# Designing an antibody Fv against RutC

The target was aminoacrylate peracid reductase RutC: MAREIIRVEPLSTYLDNWKAPTSAVTRHGDTVYVSGFPPFDPATGEVIDAPIERQTELVLEQMKLCLETAGSSLAHVLKCNVYCTSVEKFAAVNAVYKRYFPVDPPARIFVNVPAWPGHFDIEIDCVAAVK

The starting Fv, with heavy (H:) and light (L:) chains each numbered sequentially: VH: QVQLVQSGAEVKKPGASVKVSCKASGYTFTNYYINWVRQAPGQGLEWMGEIYPNSGDTYYDEKFQGRVTMTRDTSISTAYMELSRLRSDDTAVYYCARDEASLGRPFDYWGQGTTVTVSS VL: DIQMTQSPSFLSASVGDRVTITCRASQSIENWLAWYQQKPEKAPKRLIYKASKLQSGVPSRFSGSGSGTEFTLTISSLQPEDFATYYCQQYASLTPTFGQGTKLEIK

All structures and outcomes here were predicted by computer, and none was tested experimentally.

1. The first mutant combined H:Gly104 to Asn with L:Leu94 to Arg. The glycine had shared a backbone hydrogen bond with target Asp49 (target residues carry no prefix). The leucine had lain against Glu53, Arg54, Glu57 and Val96, its backbone hydrogen-bonding to Glu53. The swaps likely made the Fv a far looser binder than the parent sequence, the best design so far, and were dropped. No reliable placement emerged, so contacts could not explain the loss, though an arginine beside Arg54 may have been repelled.

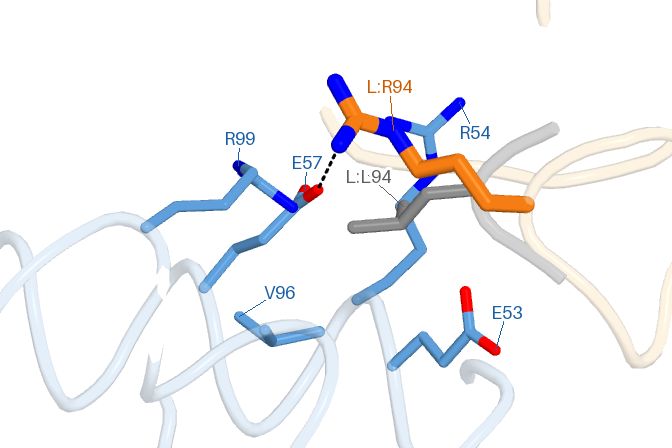
L:Leu94 to Arg, old side chain gray and new orange, with target Glu53, Arg54, Glu57, Val96 and Arg99 in blue. The close-ups each come from a single predicted structure, whose polar contacts are dashed; the text counts only contacts that most of the models share.

2. Next came H:Tyr33 to Lys and L:Leu94 to Lys. Both old residues had touched Arg54 and Glu57, the tyrosine also hydrogen-bonding to Glu57. This mutant's predicted binding was far weaker, and the parent sequence stayed. Its position on the target was uncertain. Despite the nearby glutamates, putting lysines around Arg54 plausibly traded useful packing for repulsion.

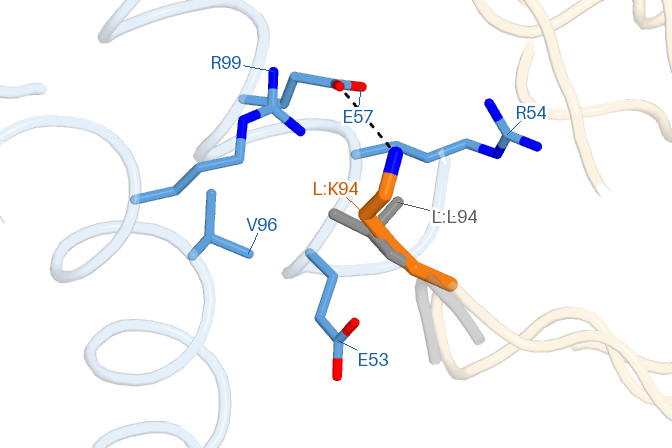
L:Leu94 to Lys, with target Glu53, Arg54, Glu57, Val96 and Arg99.

3. L:Trp32 to Thr was paired with L:Lys50 to Arg. The tryptophan had covered the loop residues Asp49, Ala50 and Pro51, while the lysine had formed a salt bridge with Asp49. The computed verdict was greatly weakened binding, and neither swap was kept. The arginine preserved the bridge, but the threonine reached only Pro51, and the heavy chain lost hydrogen bonds to Glu57 and Asp41. A small side chain probably could not replace the broad ring, although the swaps were not tested separately.

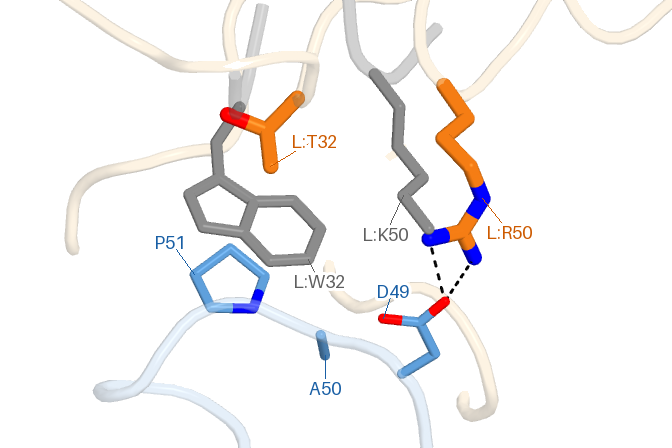
L:Trp32 to Thr and L:Lys50 to Arg, with target Asp49, Ala50 and Pro51.

4. L:Trp32 to Leu replaced the same loop-covering ring, while L:Ser93 to Tyr changed a residue that had only grazed Glu53. Together they were predicted to make a much looser binder, leaving the parent sequence in place. There was no trustworthy complex to inspect. Leucine is hydrophobic but lacks a flat face to lay against proline, which may have mattered, as may the tyrosine's bulk.

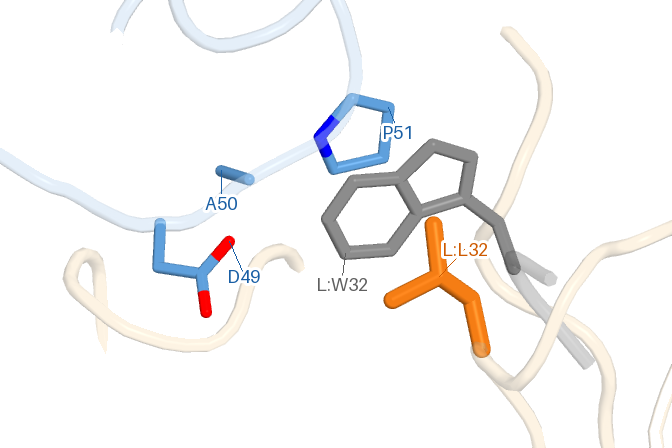
L:Trp32 to Leu beside target Asp49, Ala50 and Pro51.

5. This mutant carried H:Ser102 to Val and L:Leu94 to Tyr. The serine had hydrogen-bonded to Asp41 and, backbone to backbone, to Asp49; the leucine had rested on the helical patch around Arg54. Modelled binding was weaker than the parent sequence's, so both swaps were discarded. The valine still touched Asp41 but lost the hydrogen bonds. The tyrosine gave up Val96 while gaining hydrogen bonds to Glu57 and Arg99, which apparently did not make up for the losses.

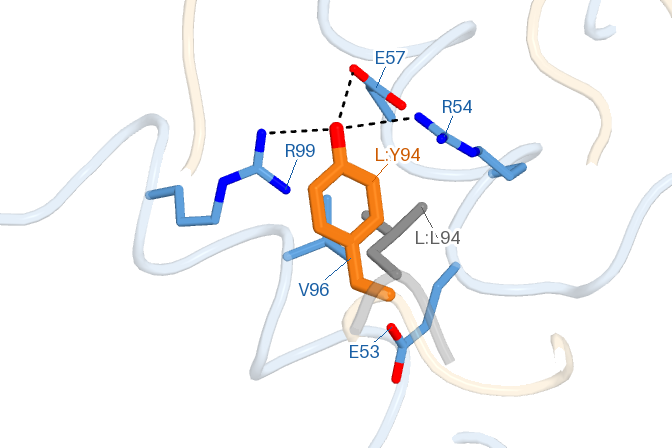
L:Leu94 to Tyr among target Glu53, Arg54, Glu57, Val96 and Arg99.

6. H:Tyr59 to Ser and L:Trp32 to Tyr altered rings that had leaned on Arg99 and the Asp49 to Pro51 loop, respectively. The prediction was weakened binding, and the parent sequence stood. The serine made no lasting contact, and the new tyrosine held Ala50 and Pro51 but not Asp49. Reduced coverage at either site could have been responsible.

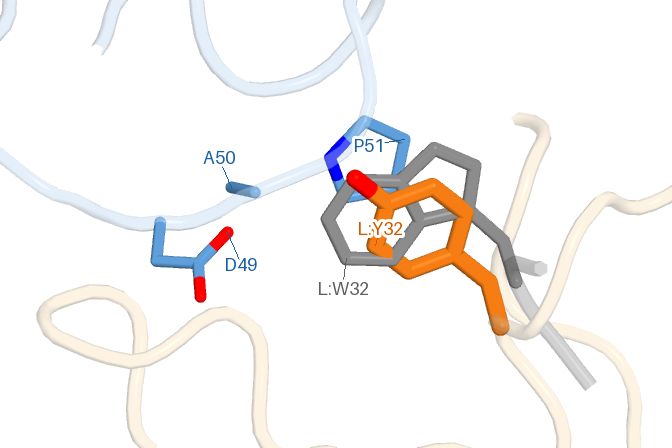
L:Trp32 to Tyr, with target Asp49, Ala50 and Pro51.

7. L:Glu30 to Trp and L:Lys50 to Arg replaced the salt-bridge partners of Lys89 and Asp49, respectively. They likely made the Fv a looser binder and were not retained. The Fv shifted, with the new tryptophan lying against Asp49, Ala50 and Pro51 and the arginine finding no stable partner. The original bridges disappeared, as did the hold of H:Tyr33 and H:Glu50 on Arg54. Those losses seemingly outweighed the gains, which included a bridge from H:Glu50 to Arg99.

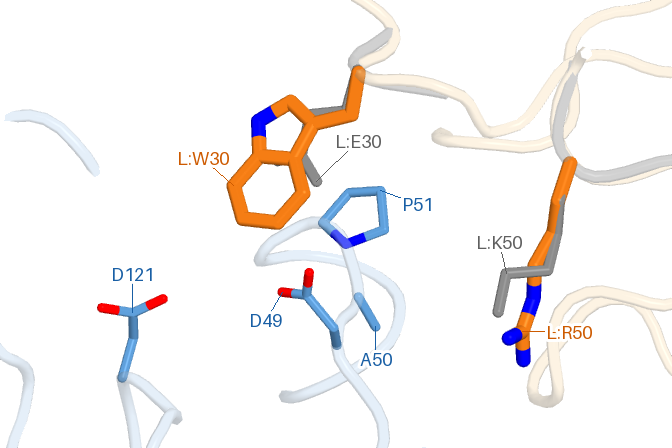
L:Glu30 to Trp and L:Lys50 to Arg, with the old binder overlaid on the new pose, near target Asp49, Ala50, Pro51 and Asp121.

8. H:Tyr33 to Glu came with L:Ala92 to Asp. The tyrosine had contacted Arg54 and Glu57, while the alanine had only brushed Pro51 and Glu53. This mutant's predicted binding was stronger, and it became the parent sequence. H:Glu33 formed a salt bridge with Arg54 despite sitting near the like-charged Glu57, and H:Glu50 gained one with Arg99. L:Asp92 remained marginal. Better pairing with the target's arginines was a plausible reason, though neither swap was isolated.

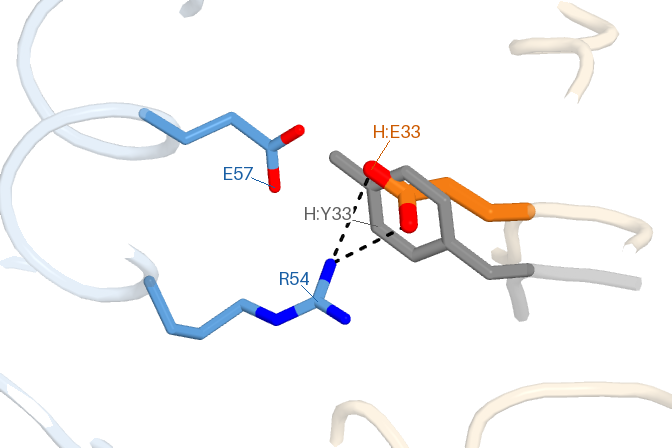
H:Tyr33 to Glu beside target Arg54 and Glu57.

9. H:Glu33 to His changed that partner of Arg54, and H:Gly104 to Asn changed a residue now only skimming Asp49 and Ala50. The computed call was weakened binding, so the parent sequence was retained. The asparagine settled against Ala50, but the histidine hardly reached Arg54 or Glu57. The H:Glu50 bridge to Arg99 and the L:Tyr91 contact with Pro51 also vanished. Histidine may have supplied neither charge pairing nor close packing, and the asparagine may have disturbed its loop.

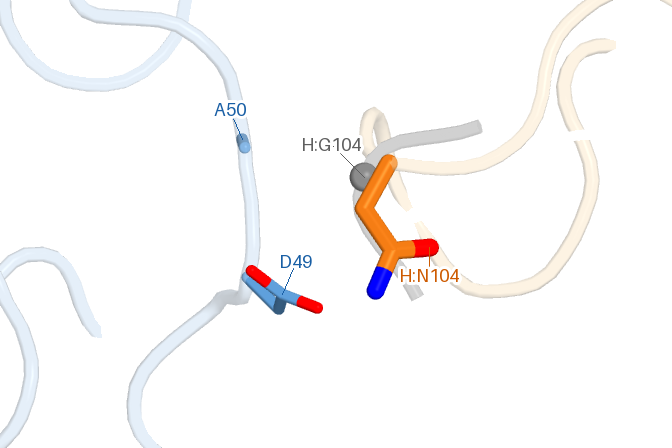
H:Gly104 to Asn, with target Asp49 and Ala50.

10. H:Gly104 to Ala and L:Trp32 to Leu both faced the Asp49 to Pro51 loop, which the glycine had grazed and the tryptophan had covered. They were expected to make a far looser binder than the parent sequence and were set aside. The complex could not be modelled with confidence. Both mutants containing L:Leu32 ended this way, casting suspicion on the missing ring without proving it responsible.

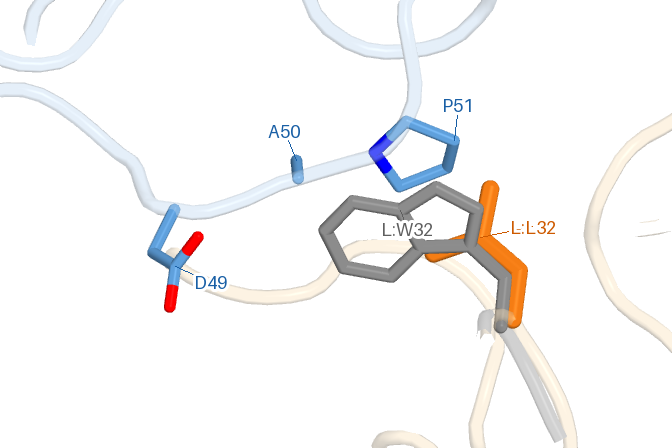
L:Trp32 to Leu, with the mutant overlaid on the earlier design's pose, beside target Asp49, Ala50 and Pro51.

11. H:Glu33 to Phe was combined with H:Asn54 to Met. The glutamate had bridged to Arg54 while lying near Glu57; the asparagine had had no consistent contact. Binding was computed to be stronger, making this the parent sequence. The phenylalanine rested against Arg54 and Glu57, and the methionine lightly touched Pro42 and Leu65. Nearby, Glu61 gained a hydrogen bond from H:Ser55 and contact with H:Asp57. A nonpolar ring may have suited Arg54 and Glu57 by covering their hydrocarbon stems while repelling neither, but the credit belonged to the pair of swaps.

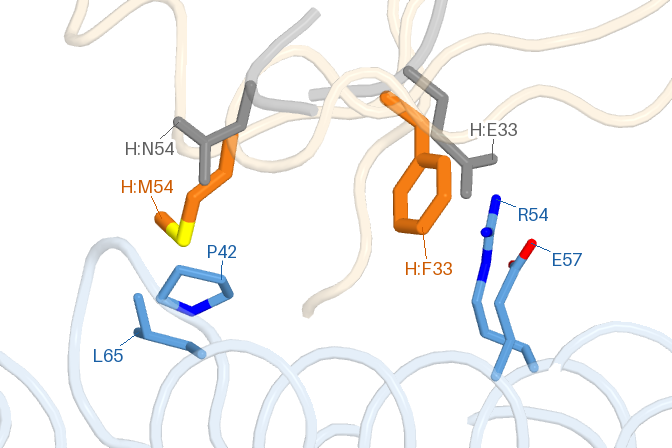
H:Glu33 to Phe and H:Asn54 to Met, with target Pro42, Arg54, Glu57 and Leu65.

12. H:Asp57 to Ser accompanied L:Asn31 to Lys. The aspartate had bridged to Lys64 while pressing against the like-charged Glu61, and the asparagine had lacked a regular partner. The prediction was essentially unchanged binding, and the parent sequence stayed. The serine hydrogen-bonded to Glu61 and Lys64, and the lysine bridged to Asp49. The gains may simply have balanced the lost bridge.

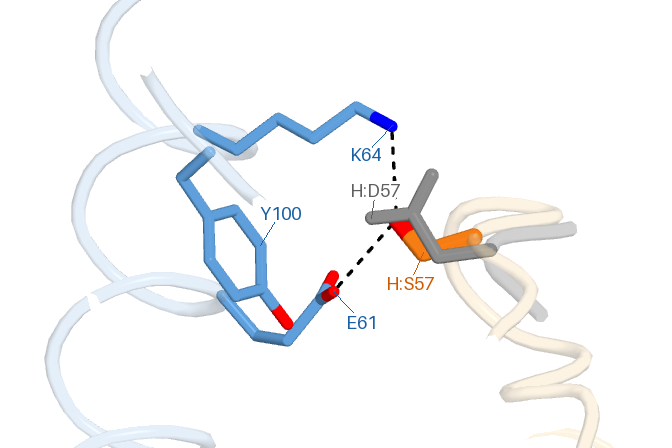
H:Asp57 to Ser, with target Glu61, Lys64 and Tyr100.

13. H:Tyr52 to Phe and H:Ala101 to Pro changed a ring resting on Glu61 and a residue just within reach of Ile48. They likely left the Fv neither tighter nor looser as a binder and were not adopted. The phenylalanine kept Glu61 and added Pro42, the proline grazed Asp41, and the H:Ser102 backbone gained a hydrogen bond to Asp41. The tyrosine's hydroxyl seemed dispensable, but the contacts did not explain why the additions brought no benefit.

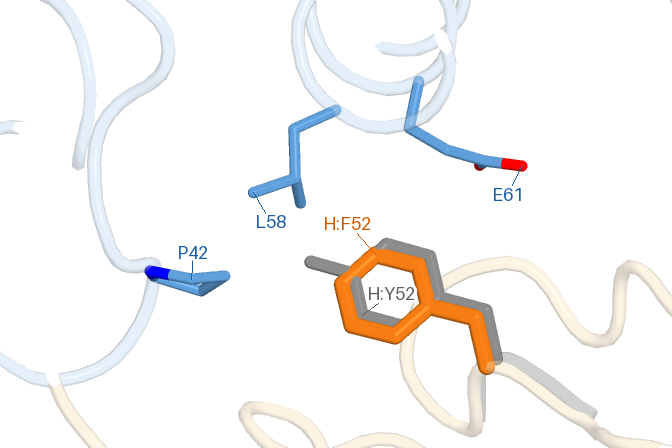
H:Tyr52 to Phe near target Pro42, Leu58 and Glu61.

14. H:Glu50 to Asp was joined by H:Ser102 to Tyr. The glutamate had bridged to Arg54 and Arg99, and the serine had touched and hydrogen-bonded to Asp41. This mutant's predicted binding was stronger than the parent sequence's, and both swaps were kept. The shorter aspartate lost the bridges and remained near Glu57. The tyrosine spread across Asp41, Glu46, Val47, Ile48 and Asp49, with a backbone hydrogen bond to Asp49. H:Phe33 also reached Leu58, and H:Ala101 met Pro42 and Leu58. Broader packing probably outweighed the lost charge pairs, although each swap's share was unknown.

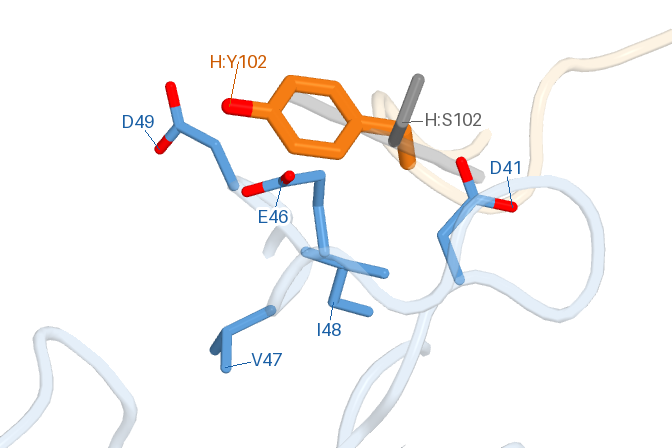
H:Ser102 to Tyr, with target Asp41, Glu46, Val47, Ile48 and Asp49.

That last mutant was the best overall, with a confidently modelled interface and far better predicted binding than the start. Its net swaps were H:Tyr33 to Phe, H:Glu50 to Asp, H:Asn54 to Met, H:Ser102 to Tyr and L:Ala92 to Asp.

The final sequence: VH: QVQLVQSGAEVKKPGASVKVSCKASGYTFTNYFINWVRQAPGQGLEWMGDIYPMSGDTYYDEKFQGRVTMTRDTSISTAYMELSRLRSDDTAVYYCARDEAYLGRPFDYWGQGTTVTVSS VL: DIQMTQSPSFLSASVGDRVTITCRASQSIENWLAWYQQKPEKAPKRLIYKASKLQSGVPSRFSGSGSGTEFTLTISSLQPEDFATYYCQQYDSLTPTFGQGTKLEIK

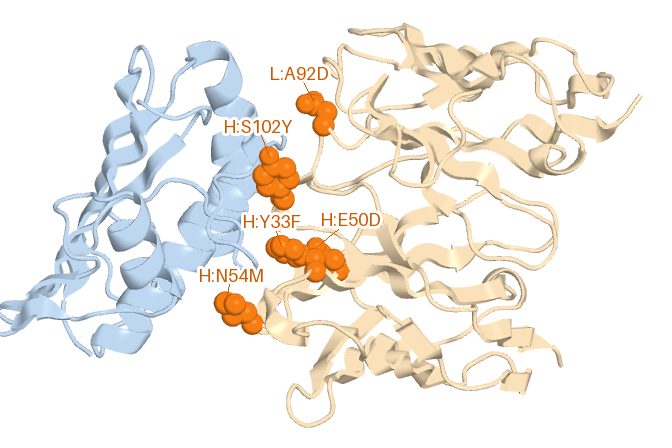
The whole final complex, with the target pale blue, the binder pale orange and side chains that differ from the start as orange spheres.

The predictions favored large aromatic side chains against RutC's loop from Asp41 to Pro51: H:Tyr102 along the stretch leading to Asp49, L:Trp32 over Asp49 to Pro51, and L:Tyr91 beside Pro51. On the helix bearing Arg54 and Glu57, they favored nonpolar packing from H:Phe33 and L:Leu94. Salt bridges completed the best interface, linking H:Asp99 to Arg54, H:Asp57 to Lys64, L:Glu30 to Lys89 and L:Lys50 to Asp49, while H:Tyr59 rested on Arg99.

The predictions disfavored mutants that shrank L:Trp32, put a positive charge at L:94 or H:33, or gave H:Gly104 a side chain. Because swaps always came in pairs, these preferences remained inferences. Although the site was rich in charge, added salt bridges and hydrogen bonds did not reliably improve predicted binding, and the best design paired its bridges with broad aromatic contact.